Student: Which residue stands out at this site on the PepSY domain-containing protein from Alphaproteobacteria?

Tutor: A helix lysine, whose charged tip meets polar groups on our nanobody binder while its stem rests against a leucine. All structures and binding effects here are computed, not measured.

Student: The target sequence is: MLAADEHDDVLKAIKRGELMSYAKIKRIAESKLNGVVVGQQLRRTNRGWQYDLRIRRKDGKVLVAIVDARTGRIVATR

The starting binder is: DVQLVESGGGLVQPGGSLRLSCAYSGSIEDLFQKDWYRQAPGKERELVAGITKLEGGYADSTNYADSVKGRFTISRDSAKNTVYLQMNSLKPEDTAVYYCNALKLSDTGGKNYWGQGTQVTVSS

Structure prediction before any mutation:
């Protein structure tokens, strides 16, 4: 849930290559976790922009992956 | 296909140092992330350190597990297509099989490649 000015800041950052596009973040997470993203939320944190991704794995289990939007690094799963 | 070969593991006393190497070969031009993981007996494999290729001309990003920050350093030699993990101030808790890993990313998906692993044992 982003304010309008935050949305614009994110789009500009993606265009500059400072953040990865959601499409790239999705490919990284699905590949690393062997699952399908079924929900996503972008959040501003004190460490930068992060995605919360809900991922359904092939065994049916759903997990939440926290992904750094700048690097695509999965920093936690829960 | 991408091939990864680890080397440099061994037995070392607490407080000692080791340097691990991971040589990458094959179709390596599209590698996105190059990482070190480790797995101790009975535990899940965990990320230790990694290098991520960034867009927009930015320098590569490095990342470390909290348990190794300040003690381990990841680096690379592009001419040799090799990534290193310098491990200093080793502790018994660092005992594990260490694996190198690369993520190859395409427009439509990605594939992980893994090495065979190298044992690091920290024991007096």
């Amino acid at each position: 849930m982003l304010a309008a000015d935050e949305h614009d800041d994110v789009l500009k950052a993606i265009k500059r290559g400072e953040l990865m596009s959601y499409a790239k973040i999705k490919r990284i997470a699905e590949s690393k976790l062997n699952g399908v993203v079924v929900g996503q939320q972008l959040r501003r944190t004190n460490r930068g922009w992060q995605y919360d991704l809900r991922i359904r794995r092939k065994d049916g289990k759903v997990l939440v992956a926290i992904v750094d939007a700048r690097t695509g690094r999965i920093v936690a799963t829960r | 296909d991408v091939q990864l070969v680890e080397s440099g593991g061994g037995l070392v006393q607490p407080g000692g140092s080791l340097r691990l190497s991971c040589a990458y070969s094959g179709s390596i031009e599209d590698l996105f992330q190059k990482d070190w993981y480790r797995q101790a007996p009975g535990k899940e494999r965990e990320l230790v350190a990694g290098i991520t290729k960034l867009e927009g001309g930015y320098a590569d990003s490095t990342n470390y597990a909290d348990s190794v920050k300040g003690r381990f350093t990841i680096s690379r030699d592009s001419a040799k297509n090799t990534v290193y993990l310098q491990m200093n101030s080793l502790k018994p808790e660092d005992t594990a099989v260490y694996y190198c890993n690369a993520l190859k990313l395409s427009d439509t998906g990605g594939k992980n490649y893994w090495g065979q692993g190298t044992q690091v044992t920290v024991s007096s």

How do they fit, numbering each chain sequentially?

Tutor: That lysine is the target's Lys32, in a helical patch with Lys24, Arg27, Ile28 and Ser31. The binder's CDR3 loop lies along it, with Leu103 and Leu105 covering Ile28. CDR2 reaches the target's loops at Gly17, Glu18, Thr71 and Arg73, and Asp35 in CDR1 forms salt bridges with Lys32 and Arg73.

Student: What happens to predicted affinity with I51W+E55A+G110F?

Tutor: It falls sharply, and no reliable pose emerges. Alanine cannot keep the salt bridge from Glu55 in CDR2 to the target's Lys24. Large rings may also crowd position 51, near the target's Arg73, and position 110 in CDR3, whose backbone bonds to its Ser31. We stay with the starting design.

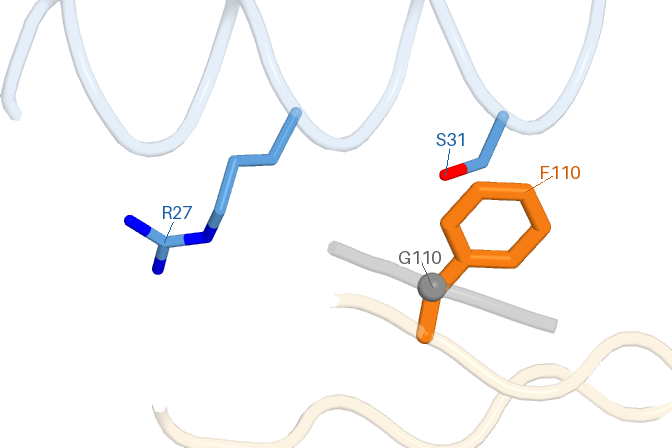
G110F laid onto the earlier pose near target Arg27 and Ser31, with the old residue gray, the new orange and the target's blue. In every panel, a dashed line is a polar contact in that particular model; only those that persist from model to model count as bonds in the text.

Student: Does D35G+T52L+Y58R help or harm binding?

Tutor: It harms predicted binding greatly, leaving no dependable pose. Glycine removes Asp35's salt bridges. In CDR2, leucine lacks the hydroxyl Thr52 can offer the target's Arg73, and arginine replaces the ring lying against its Gly17 and Glu18. Less negative charge probably suits this basic site poorly.

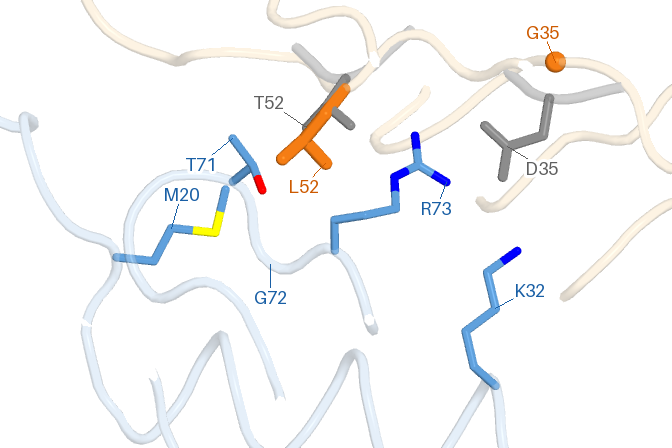
T52L and D35G laid onto the earlier pose near target Lys32, Thr71 and Arg73.

Student: How does F32V+E55D+G109Q rank against the best design so far?

Tutor: Above it in predicted binding, so we keep all three changes. In CDR1, Phe32 lies against the target's Met20, Lys24 and Ile28, whereas valine only grazes the first two. Asp55 keeps the Lys24 salt bridge, and position 109 in CDR3 stays peripheral. The binder's Tyr37 and Ile51 gain hydrogen bonds to Lys32 and Arg73 respectively, so perhaps smaller side chains let it settle better.

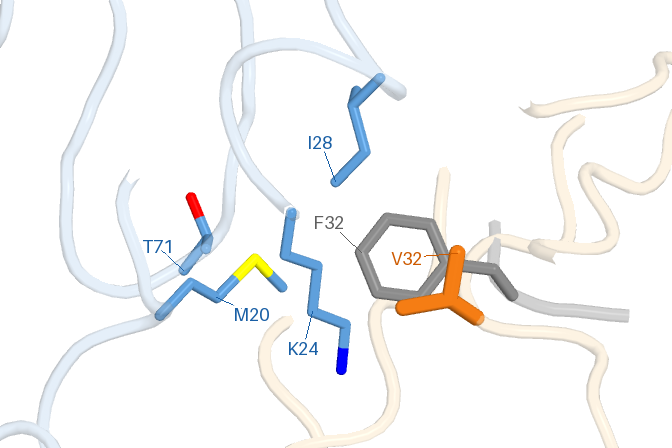
F32V beside target Met20, Lys24 and Ile28.

Student: Is L54E+G56E+L105Q expected to increase affinity?

Tutor: No, a large decrease is expected, with no trustworthy pose. Leu54 in CDR2 rests on the target's Arg70 and Thr71, and Leu105 on its Lys24 and Ile28, while Gly56 skims Arg16 and Gly17. Polar replacements for the leucines probably sacrifice hydrophobic contact that added negative charge cannot repay.

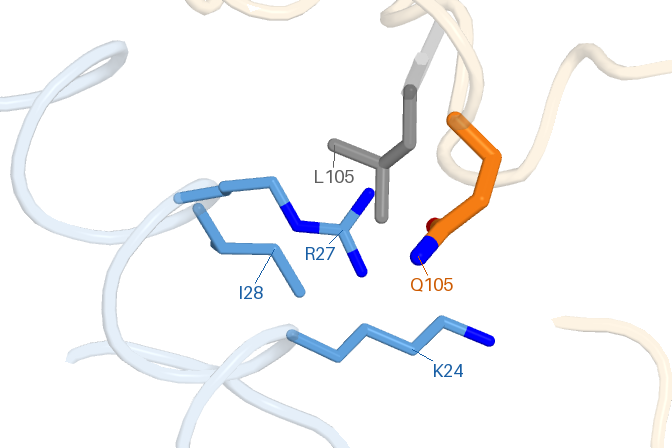
L105Q laid onto the earlier pose near target Lys24, Arg27 and Ile28.

Student: Is D55E+Y58G+D107E favourable or unfavourable?

Tutor: Unfavourable for predicted binding. Glu55 keeps the Lys24 salt bridge and adds contact with the target's Gly17 and Met20, and Glu107 in CDR3 gains a backbone bond to its Arg27. But Gly58 abandons Gly17 and Glu18, and the binder's Tyr37 releases Lys32. Losing the ring at 58 plausibly outweighs the gains.

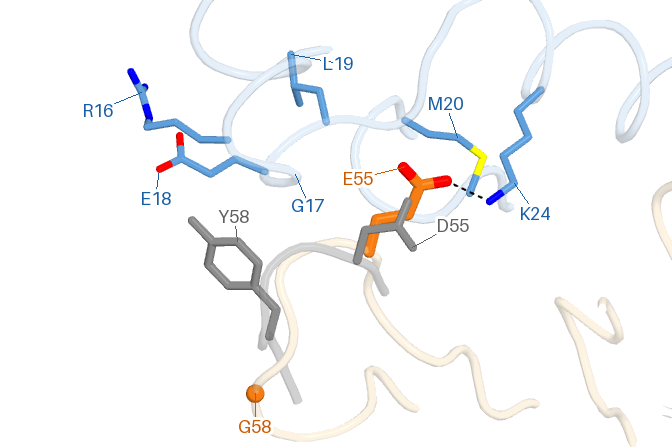
D55E and Y58G beside target Gly17, Glu18, Met20 and Lys24.

Student: Does K34W+I51H+T52I make the binder bind better?

Tutor: No, it is predicted to bind far worse. Ile52 rests against the target's Thr71 and Arg73, but the hydrogen bonds to Arg73 from positions 51 and 52 both disappear. Trp34 in CDR1 loses lysine's faint contact there too. That arginine seems to need polar partners as well as cover.

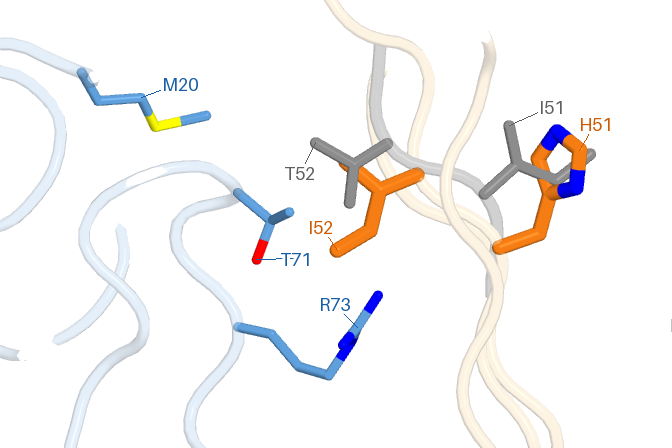
T52I and I51H beside target Thr71 and Arg73.

Student: What does Y58N+N101P+T108V do to affinity?

Tutor: Predicted affinity drops steeply. Asn58 trades the ring's broad contact for a bond to the target's Gly17 backbone. In CDR3, proline loses Asn101's hydrogen bond to Lys32 and may distort the loop; Tyr37's bond to that lysine goes too. Position 108 only brushes the target's Arg27 either way.

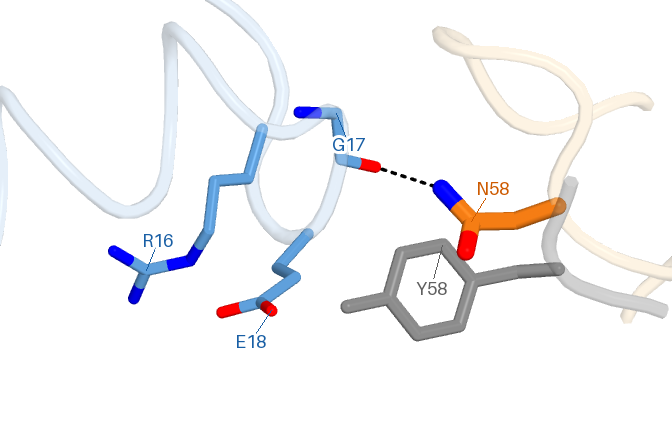
Y58N beside target Arg16, Gly17 and Glu18.

Student: Tell me plainly whether K34L+D107E+N112Q helps or harms.

Tutor: It helps, by prediction, and becomes the best design so far. Like asparagine, Gln112 in CDR3 bonds to the target's Ser31 backbone, but it lies against Lys32 where asparagine made a hydrogen bond. Glu107 gains a backbone bond to Arg27. Leu34 remains marginal but removes a positive charge near the target's Arg73. Any of these could contribute.

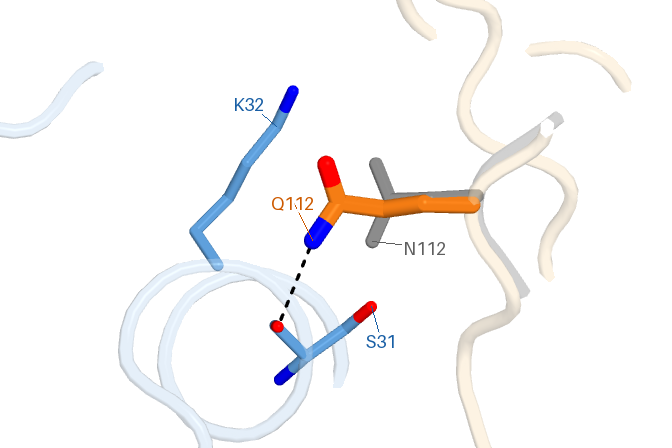
N112Q beside target Ser31 and Lys32.

Student: Where does L31I+Q33F+K111R rank?

Tutor: Above the best design so far in predicted binding, and we carry it forward. In CDR1, Gln33 rests only on the target's Arg73, whereas Phe33 spans Ile28, Lys32, Gly72 and Arg73. A flat ring suits the hydrocarbon stems of lysine and arginine. Position 31 stays off the target and 111 only skims Ser31, so phenylalanine is the likeliest cause, though it is not tested alone.

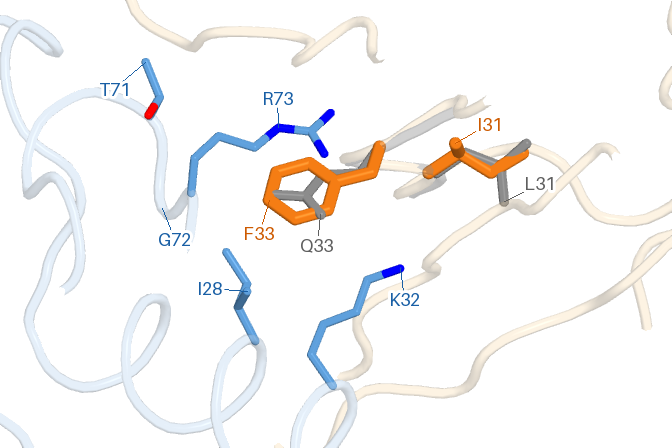
Q33F and L31I with target Ile28, Lys32, Gly72 and Arg73.

Student: Should we expect higher affinity from N101S+E107L+G110I?

Tutor: No, much lower affinity is expected, and the pose is uncertain. Serine may be too short to reach the target's Lys32 as Asn101 does, and Leu107 removes an acid near its Arg27. Branched isoleucine may disturb the backbone bond from position 110 to Ser31.

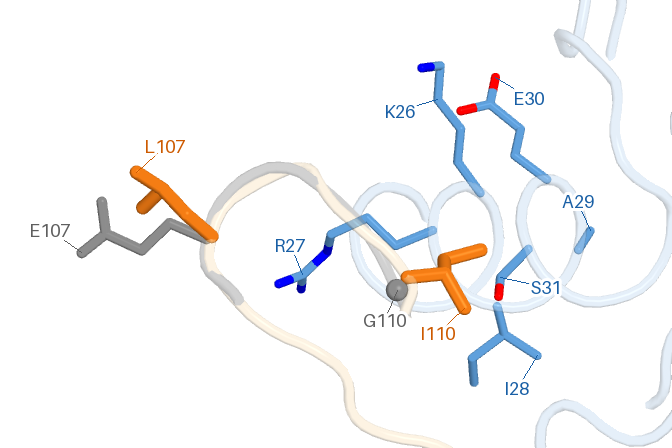
E107L and G110I laid onto the earlier pose near target Arg27 and Ser31.

Student: Would you call T52Q+G56R+S106A favourable?

Tutor: Strongly unfavourable for computed binding. Gln52 bonds to the target's Thr71 backbone instead of Arg73, and the binder's Ile51 loses Arg73 too. Arg56 gains contacts with the target's Lys15, Arg16 and Gly17, but brings positive charge to a basic patch. Ala106 in CDR3 retains serine's backbone bond to Arg27, so I suspect the CDR2 changes.

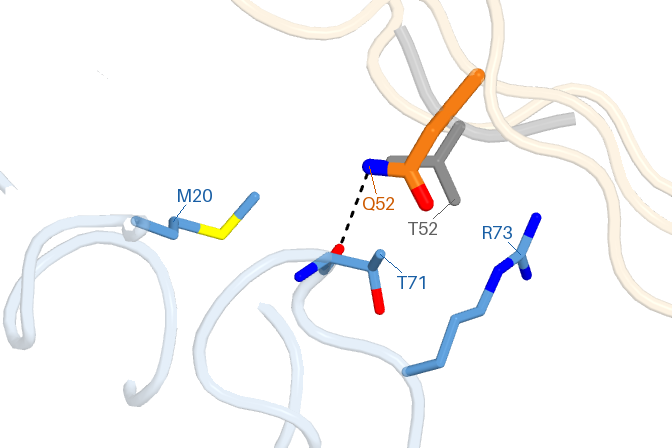
T52Q beside target Thr71 and Arg73.

Student: Does F33S+L54G+Q112N improve binding?

Tutor: No, predicted binding is much weaker, without a credible pose. Serine cannot replace Phe33's reach between the target's helix and loop, and glycine gives up Leu54's light contact near Thr71. Asn112 bonds to the target's Ser31 and Lys32 in earlier designs, making the lost ring a stronger suspect.

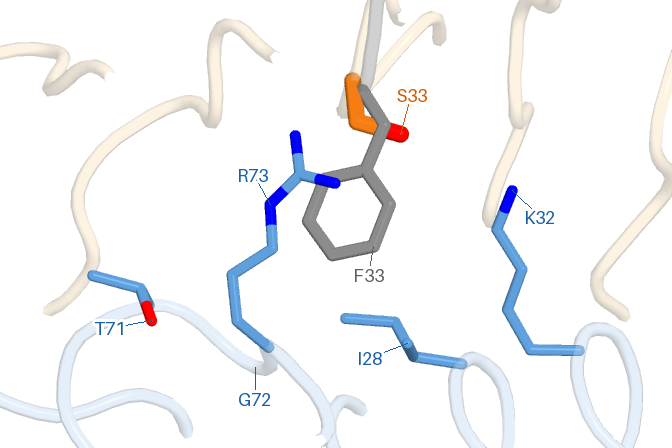
F33S laid onto the earlier pose near target Ile28, Lys32 and Arg73.

Student: How does affinity respond to F33E+G56S+S106R?

Tutor: It falls a long way in the prediction. Glu33 makes salt bridges with the target's Lys32 and Arg73 but leaves Ile28 and Gly72. Ser56 makes no lasting contact, and Arg106 keeps the backbone bond while placing a like charge near Arg27. The binder's Asp55 also loses Lys24. In this combination, new salt bridges apparently cannot compensate.

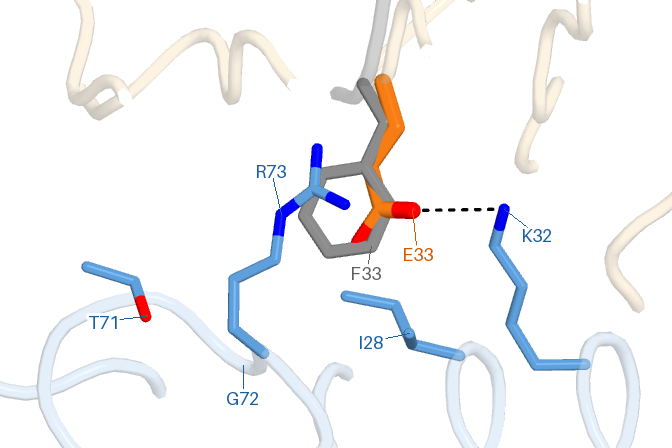
F33E beside target Ile28, Lys32 and Arg73.

Student: Is G56D+Y58F+L103F a help or a harm?

Tutor: A harm to predicted binding. Phe103 keeps leucine's contacts and adds the target's Ser31, yet the binder's Asp35, Tyr37 and Asn101 all lose their bonds to Lys32. Perhaps the larger ring displaces that lysine. Phe58 lacks the hydroxyl for bonding to the target's Glu18, and Asp56 finds no steady partner.

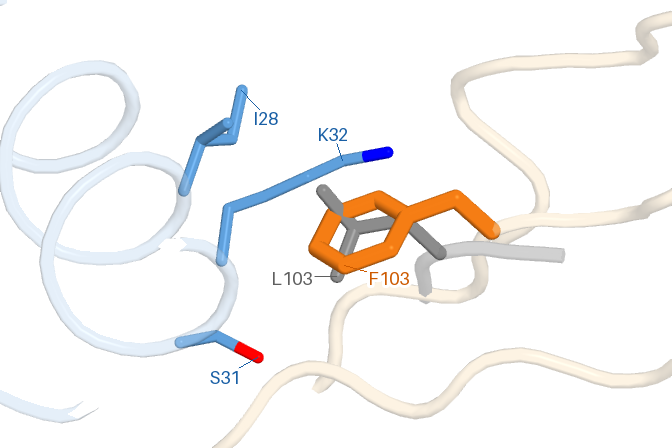
L103F beside target Ile28, Ser31 and Lys32.

Student: How should F33I+G56S+L105K be ranked?

Tutor: Far below the best design so far in predicted binding, with no convincing pose. Isoleucine is hydrophobic but lacks Phe33's flat face. Lys105 puts positive charge where leucine rests on the target's Lys24, Arg27 and Ile28. Either could matter more than serine at peripheral position 56.

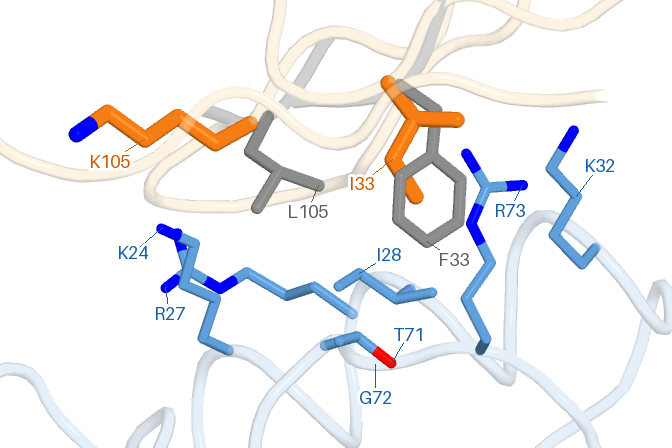
F33I and L105K laid onto the earlier pose near target Lys24, Arg27, Ile28 and Arg73.

Student: Is an affinity increase expected from L103E+S106Q+G110Y?

Tutor: No, a large decrease is expected, and the binder sits differently. Glu103 leaves the target's Ile28 and Lys32 to pair with Lys24, and Gln106 loses Arg27. Tyr110 moves from Ser31 to Gly17, Met20, Arg70 and Thr71. These new contacts seem a poor substitute for CDR3's original fit along the helix.

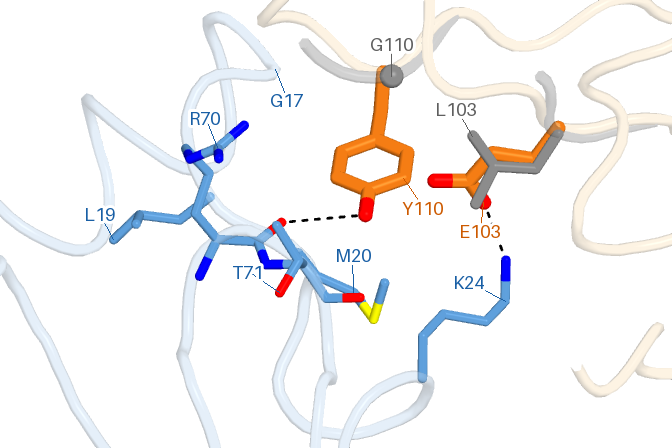
G110Y and L103E, with the old binder laid onto the new pose, near target Gly17, Met20, Lys24 and Thr71.

Student: Is F33P+D55G+Y58G good or bad for binding?

Tutor: Very bad, by prediction, and no reliable pose remains. The changes remove the ring against the target's Ile28 and Arg73, the acid paired with Lys24, and the tyrosine at Gly17 and Glu18. Their separate costs cannot be told apart.

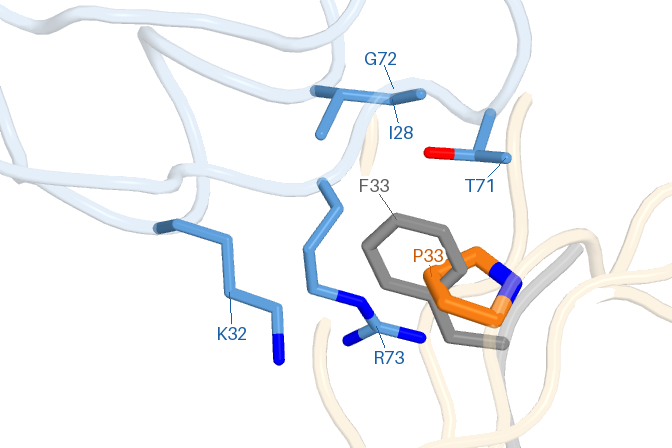
F33P laid onto the earlier pose near target Ile28, Lys32 and Arg73.

Student: Which design is best overall?

Tutor: The one combining F32V+E55D+G109Q, K34L+D107E+N112Q and L31I+Q33F+K111R. Its modelled interface is confident, and it is predicted to bind far better than the start.

Its sequence is: DVQLVESGGGLVQPGGSLRLSCAYSGSIEDIVFLDWYRQAPGKERELVAGITKLDGGYADSTNYADSVKGRFTISRDSAKNTVYLQMNSLKPEDTAVYYCNALKLSETQGRQYWGQGTQVTVSS

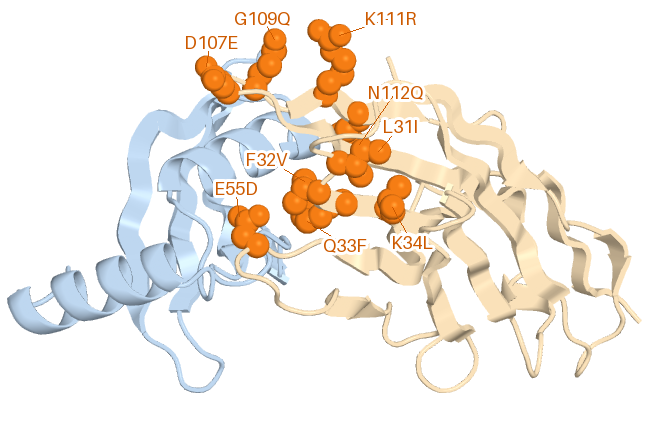
The final complex, with the target pale blue, the binder pale orange and side chains differing from the start as orange spheres.

Student: So what does this target want from a binder?

Tutor: The predictions favor a hydrophobic centre with well-placed polar partners around it, though grouped changes leave individual roles inferred. On the binder, that means an aromatic ring at 33 and leucines at 103 and 105, all covering the target's Ile28, with a smaller valine at 32.

The target's Lys32 pairs with the binder's Asp35, Tyr37, Asn101 and Gln112, and its Arg73 with Asp35, Thr52, Asn63 and the Ile51 backbone. An acid at 55 serves Lys24, tyrosine at 58 suits Gly17 and Glu18, and the backbone at 106 and 110 holds Arg27 and Ser31.

The predictions argue against bulk at 110 or 103, replacing Thr52 or Tyr58, adding positive charge near the target's basic residues, and trading central hydrophobic contact for extra salt bridges.